The target is the methanobactin biosynthesis cassette protein MbnC, from Pseudomonadota.

Target sequence: MNEPSLARTDRELFDVLTSPSRILDYPPNSRAYGRIDVSLRAYWHSTFDICPELLELSGPDGMTIFAPFMEWAREQGVRFTWSYYLWLYRWLRQSVFRDRLSDELLISLMGASAARWAIRDRGAARGLAIGCAATPTFVVGWKCSSLSAGRQVELVELDQPIAVGDAFFGFFTIPGSEIAEFPGWRSLPL

Starting nanobody, numbered sequentially along the chain: EVQLVESGGGLVQAGGSLRLSCAASGSLSDVKKLGWYRQAPGKQRVVVASIFNDFIFSYSNSVKGRFTISRDNAKNTVYLQMNSLKPEDTAVYYCWLKTFLGDEYWGQGTQVTVSS

Predicted starting complex, target first:
């Protein structure tokens, strides 16, 4: 008396937990629906609580950005790493919002990525600089030694925007507590 | 409507320190950007330090390493710690904020005078 296995892979379950469209495959009162809903709310907050300017574009619930971006990100194989918000900006440039993207929004998304790196990176580097081709600024996310310290991002002005081949974003890591030498911009493949 | 009241200005010798405070009459939770501007005699008002989205900090090149902006949301207060003061820092210092709705509010200003 052997019944066939109906187990789903852990990868398939994770993909469902990160997909706004797939929640519709589940009854609203199901445990699966509840798990997907909680997961999607966590991603929503990681996006809109950090960069509230996005709600100026989408309206207060965020869904005209959140749902299509999350689906696009999954299709692109985007991993939710420190560069997540840079992928969001790339999507926004090709979206219906493309003509309403301010420099302030760009700086906010660069800052959010630098802050995310500073919180999550376990390497020896103490800072991460992120610059772009569109504005003469870069941001630096600094790792903090204090338990009470939050994300710390410094904005730095430049004479001209960075240039890294055809890449829109560039970065470099900083080994100490200040930029002692400029190592050159490395391209991000976004 | 938000009212901003600065305090902590005064006369100080070069090399000295001052801490400016800016008390807001309402919550800072809907604030997009806040900071400090200064206006030296005969000059235009210019930005000194700012906080954008609660976590992105900017300082003018002339004050980097000497001034520190901070905020205390429980007290609805913004601070500017000014160390290693120079005569060039003499100005009226203004607290400023801008909400997500685009409203801007300015304080009355507080005089800082740095003697040689």

Every structure and binding outcome here is computed, and none has been measured.

## I56F

Does I56F cost us anything in predicted binding? Yes, a great deal. The binder's Ile56, in CDR2, rests against target Val153, but with phenylalanine there the nanobody cannot be placed reliably. The aromatic ring may be too bulky for this spot.

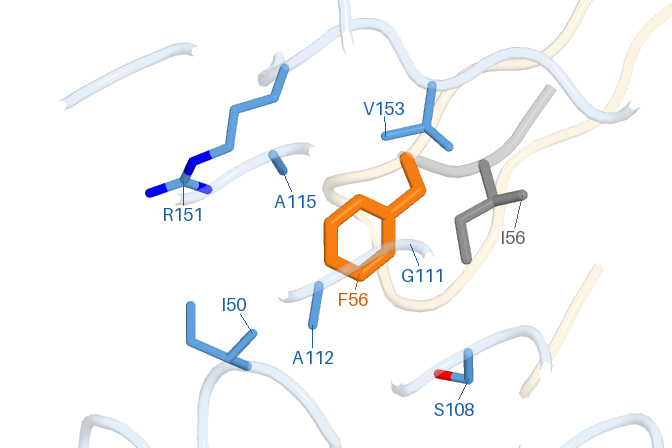
I56F near target Ser108, Gly111 and Val153, with the old side chain gray, the new one orange and target residues blue. These views use one predicted model apiece and draw its polar contacts as dashes; the discussion ignores those that don't recur across predictions.

## N53T

Would the N53T variant be expected to bind better or worse than the starting design? Far worse. Asn53 in CDR2 hydrogen-bonds to target Glu53 and Ser108, while the variant has no dependable binding position. Threonine is also polar, but it is shorter and probably cannot reach both partners.

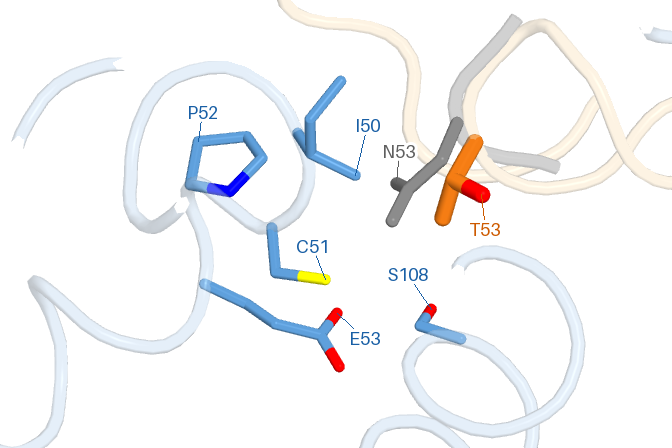
N53T beside target Glu53 and Ser108.

## F57W

Is the F57W variant a stronger or weaker predicted binder than the starting design? Much weaker. The backbone of Phe57 in CDR2 hydrogen-bonds to that of target strand residues Val153 and Leu155. Tryptophan could offer the same bonds, yet the complex becomes uncertain, suggesting that its larger ring disturbs the fit.

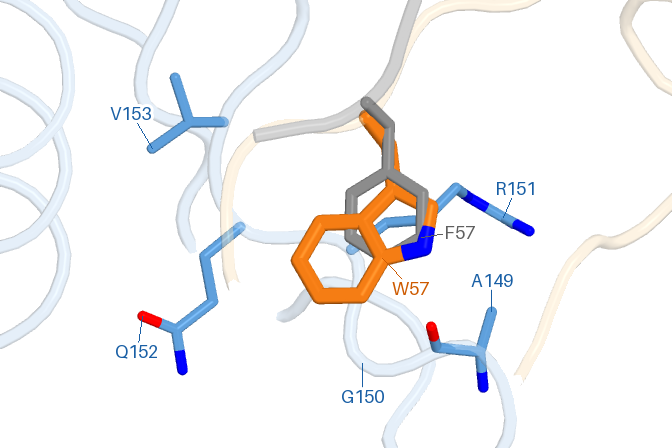
F57W with target Arg151, Gln152 and Val153.

## F55L

Could F55L weaken the modelled interaction? Yes, it likely weakens it severely. Phe55 in CDR2 nestles among target Ile50, Gly111, Ala112, Ala115 and Val153, a nonpolar patch. Leucine yields no convincing complex, so hydrophobic character alone seems insufficient here.

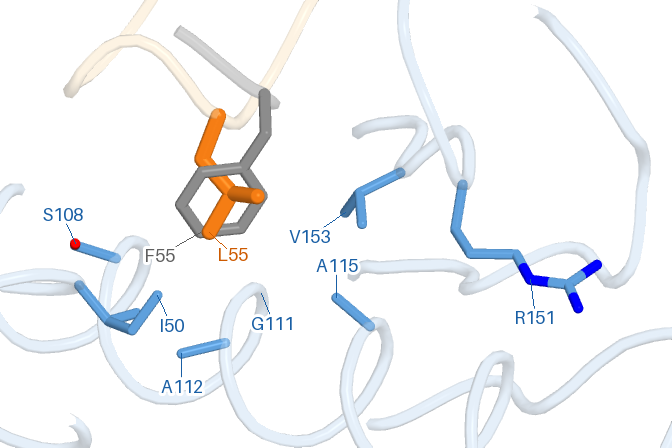
F55L among target Ile50, Gly111, Ala112, Ala115 and Val153.

## S58A

Does S58A cost any predicted binding? No, binding holds, and the starting sequence remains the working design. Serine and alanine at this CDR2 position both touch target Leu155, which suggests that the hydroxyl contributes little.

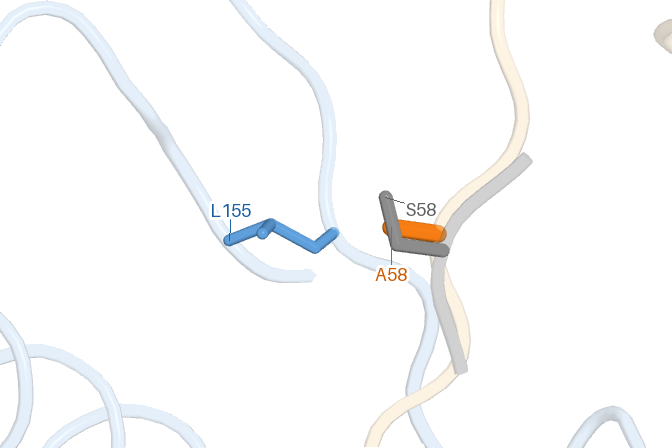
S58A next to target Leu155.

## F57P

Would the F57P variant be expected to bind better or worse than the working design? Much worse. The binder's Phe57 pairs its backbone with target Val153 and Leu155, whereas the variant finds no clear placement. Proline lacks an amide hydrogen and restricts the backbone, and either property could break that pairing.

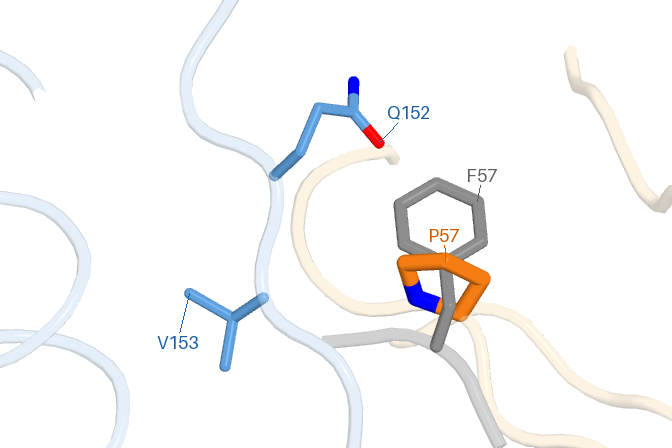
F57P laid onto the earlier design's pose, near target Gln152 and Val153.

## F55W

Is the F55W variant a stronger or weaker binder than the working design? Weaker, by prediction. The contacts of the binder's Phe55 with the patch around target Gly111 and Ala112 give way to an uncertain arrangement. Tryptophan is still aromatic, but may be too large for the space.

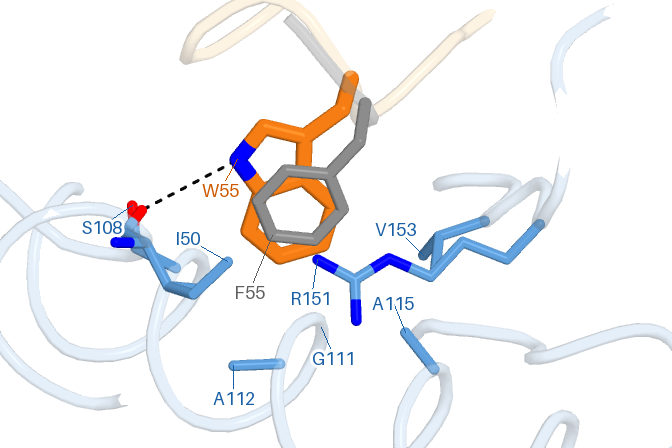
F55W with target Ile50, Gly111, Ala112 and Val153.

## N53G

Could N53G weaken the predicted interaction? Yes, sharply. Glycine removes the side chain of the binder's Asn53, the residue linking target Glu53 and Ser108, and no trustworthy complex emerges. Together with the threonine result, this points to the value of those hydrogen bonds, though extra loop flexibility may also hurt.

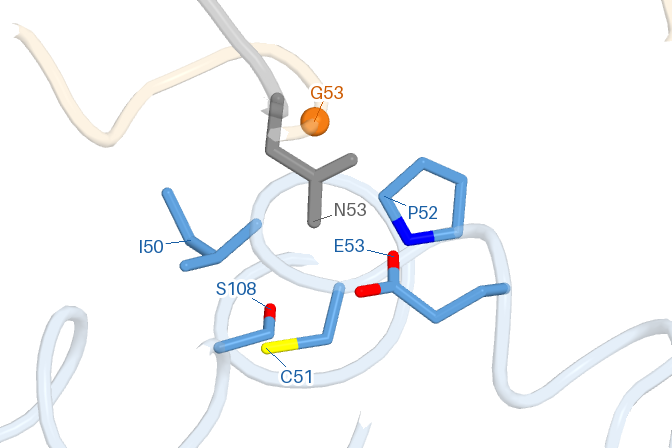
N53G near target Pro52, Glu53 and Ser108.

## F100Y

Does F100Y cost us anything in binding? No, it is predicted to gain binding, and it enters the working design. Both rings at this CDR3 position lie against target Pro52, and the binder's Phe57 now also touches target Gln152. No hydrogen bond to the target appears for the added hydroxyl, so the local contacts do not explain the gain.

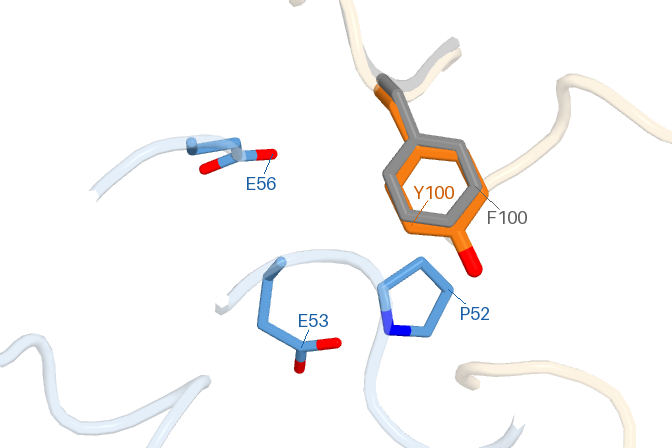
F100Y beside target Pro52, Glu53 and Glu56.

## F52L

Would the F52L variant bind better or worse than the working design? Better, in the prediction, so it is carried forward with F100Y. In CDR2, Phe52 contacts target Glu104, Ile107 and Ser108, while leucine keeps only Ile107. However, the binder's Lys33 gains a salt bridge to target Glu104, and the binder's Ile56 reaches target Ser108. The smaller side chain may let its neighbors settle closer.

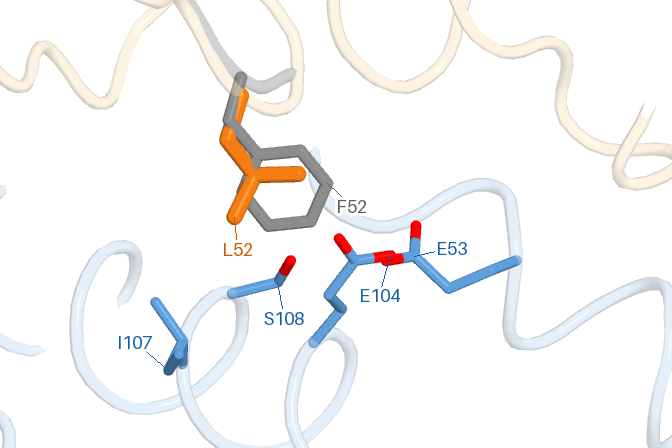
F52L with target Glu104, Ile107 and Ser108.

## L101K

Is the L101K variant a stronger or weaker predicted binder than the working design? Stronger, and the mutation is kept. Leu101 in CDR3 only grazes target Glu56, and lysine makes no lasting contact, so direct contacts do not account for the result. A positive charge may simply suit the nearby acidic surface.

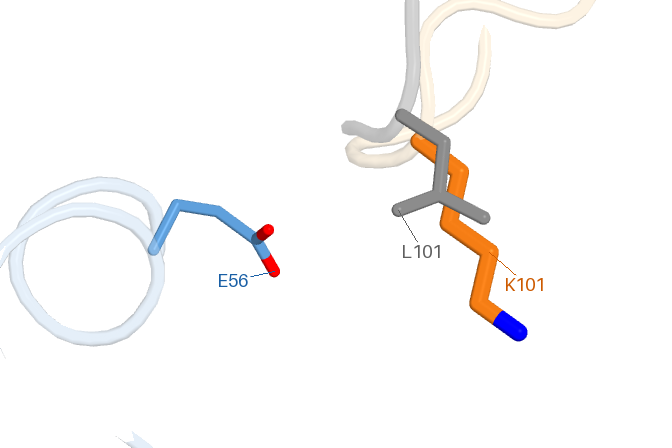
L101K near target Glu56.

## I56L

Could I56L weaken the modelled interaction? Yes, it likely does. The binder's Ile56 now sits against target Ile107, Ser108, Gly111 and Val153. Leucine trades target Ile107, on a helix, for Leu155, on the strand. Since phenylalanine also fares worse, isoleucine's particular branched shape seems to fit best between helix and strand.

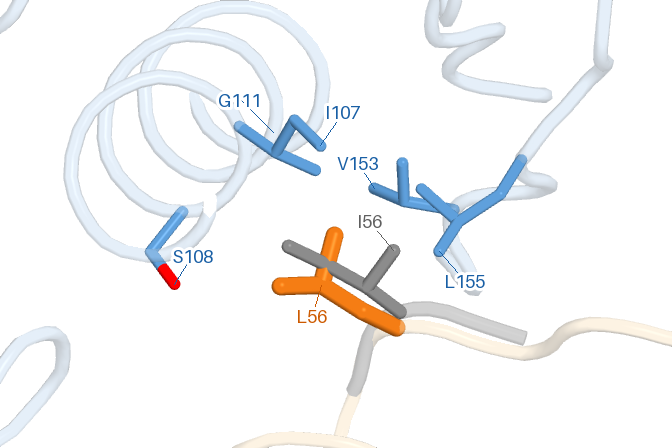
I56L among target Ile107, Ser108, Gly111, Val153 and Leu155.

## K32Y

Does K32Y cost any predicted binding? Yes, it loses ground against the working design. Lys32 in CDR1 forms a salt bridge with target Glu104. Tyrosine still touches that residue and adds a hydrogen bond to target Glu53, but these neutral contacts apparently do not repay the lost charge pair.

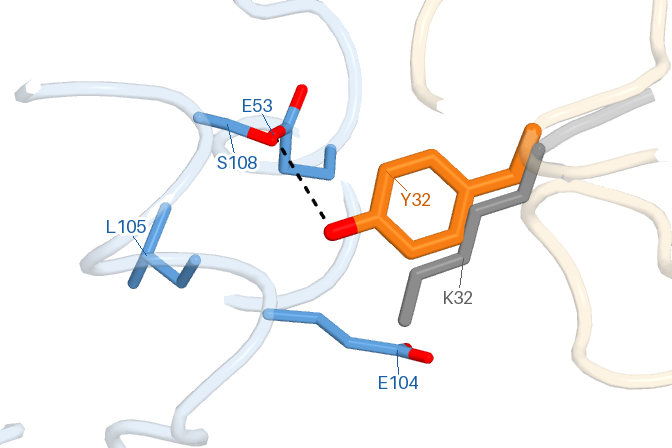
K32Y beside target Glu53 and Glu104.

## V31A

Would the V31A variant be expected to bind better or worse than the working design? Neither; it is about the same, and valine stays. Neither residue at this CDR1 position keeps in touch with the target. The binder's Tyr100 picks up a contact with target Glu56, without evident benefit.

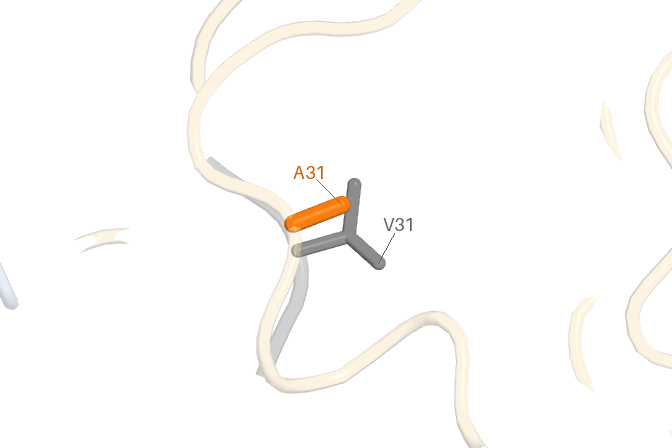
V31A, with no target residue close enough to be drawn.

## F55M

Is the F55M variant a stronger or weaker predicted binder than the working design? Far weaker. The binder's Met55 still meets target Gly111, Ala112 and Val153, but loses the contact with Ile50 and the backbone hydrogen bond to Val153 that phenylalanine now makes. A rigid ring may both fill the patch and hold the backbone in register, where a flexible chain cannot.

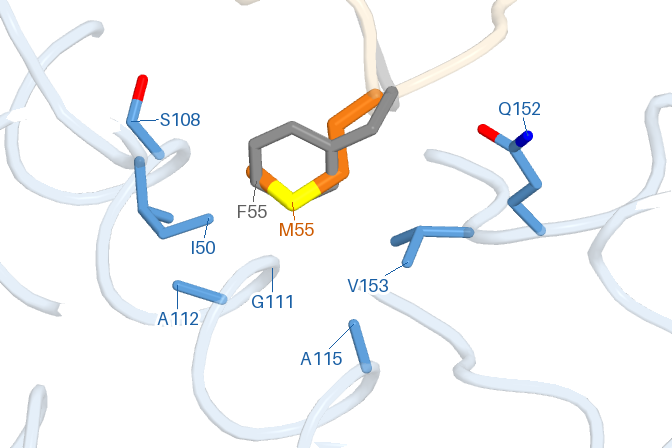
F55M with target Ile50, Gly111, Ala112 and Val153.

## Y100F

Could Y100F weaken the predicted interaction? Unlikely; it should stay similar, and the working design retains Tyr100. Either ring contacts target Pro52 and Glu53. Elsewhere, the binder's Lys64 gains a salt bridge to target Glu154, while the binder's Lys32 loses its close packing against target Glu104. Tyrosine's earlier advantage may depend on the surrounding sequence.

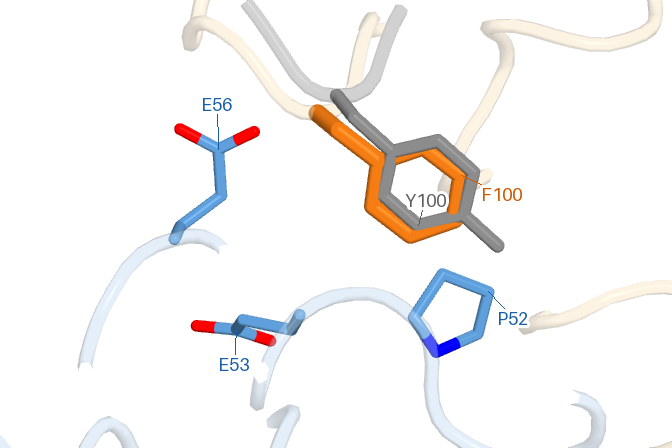
Y100F beside target Pro52, Glu53 and Glu56.

## F57D

Does F57D cost us anything in predicted binding? Yes, the loss is large. The binder's Phe57 leans on target Gln152 and pairs its backbone with Val153 and Leu155, but with aspartate the binding arrangement is unresolved. A short, charged residue that is poorly suited to strands could upset both the packing and the pairing.

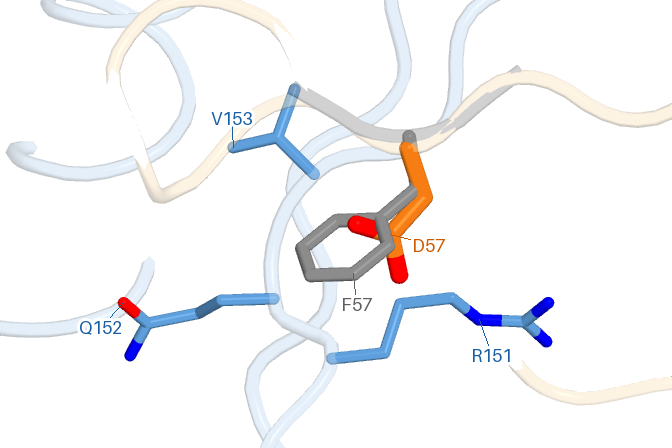
F57D near target Arg151, Gln152 and Val153.

## F55H

Would the F55H variant be expected to bind better or worse than the working design? Far worse. The binder's Phe55 covers target Ile50, Gly111, Ala112 and Val153, while histidine leaves the nanobody's position in doubt. Its ring is flat too, but probably too small and polar for this patch.

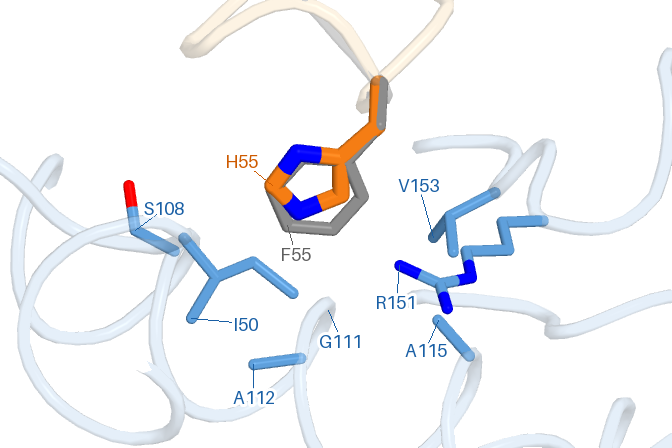
F55H laid onto the earlier design's pose, among target Ile50, Gly111, Ala112 and Val153.

## What does MbnC want from a binder?

The best design overall carries F52L, F100Y and L101K. It is predicted to bind far better than the start, with moderate confidence in its modelled interface.

Final sequence: EVQLVESGGGLVQAGGSLRLSCAASGSLSDVKKLGWYRQAPGKQRVVVASILNDFIFSYSNSVKGRFTISRDNAKNTVYLQMNSLKPEDTAVYYCWLKTYKGDEYWGQGTQVTVSS

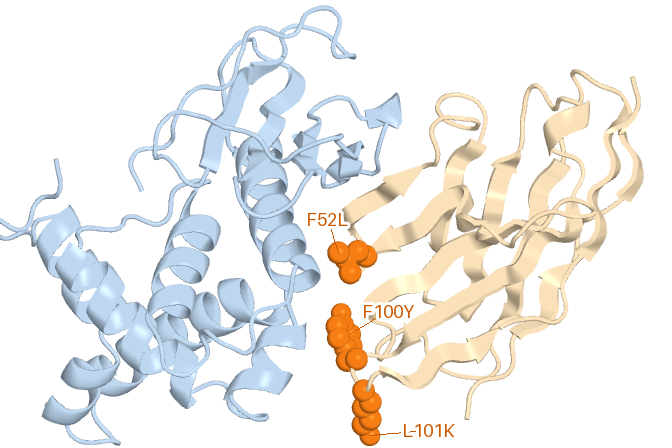
The whole final complex, with the target pale blue, the binder pale orange and the side chains that differ from the start as orange spheres.

The predictions favor an interface built on CDR2. The binder's Phe55 fills the nonpolar patch at target Ile50, Gly111, Ala112 and Val153. Beside it, the binder's Ile56 spans helix and strand, and its Phe57 pairs with the backbone of target Val153 and Leu155. Asparagine at binder position 53 supplies hydrogen bonds to target Glu53 and Ser108. Every replacement tried at these four positions lowers predicted binding, even the conservative ones.

Around this core, the predictions favor leucine over phenylalanine at binder position 52, and an aromatic ring at 100 against target Pro52. They also favor positive charge: the binder's Lys32 and Lys33 pair with target Glu104, and its Lys101 helps without a stable contact. Binder positions 31 and 58 tolerate alanine.

The changes to avoid, on these predictions, are larger rings at binder positions 55 to 57, a smaller, flexible or polar substitute at 55, leucine at 56, proline or aspartate at 57, a shorter residue at 53, and trading away the salt bridge at 32.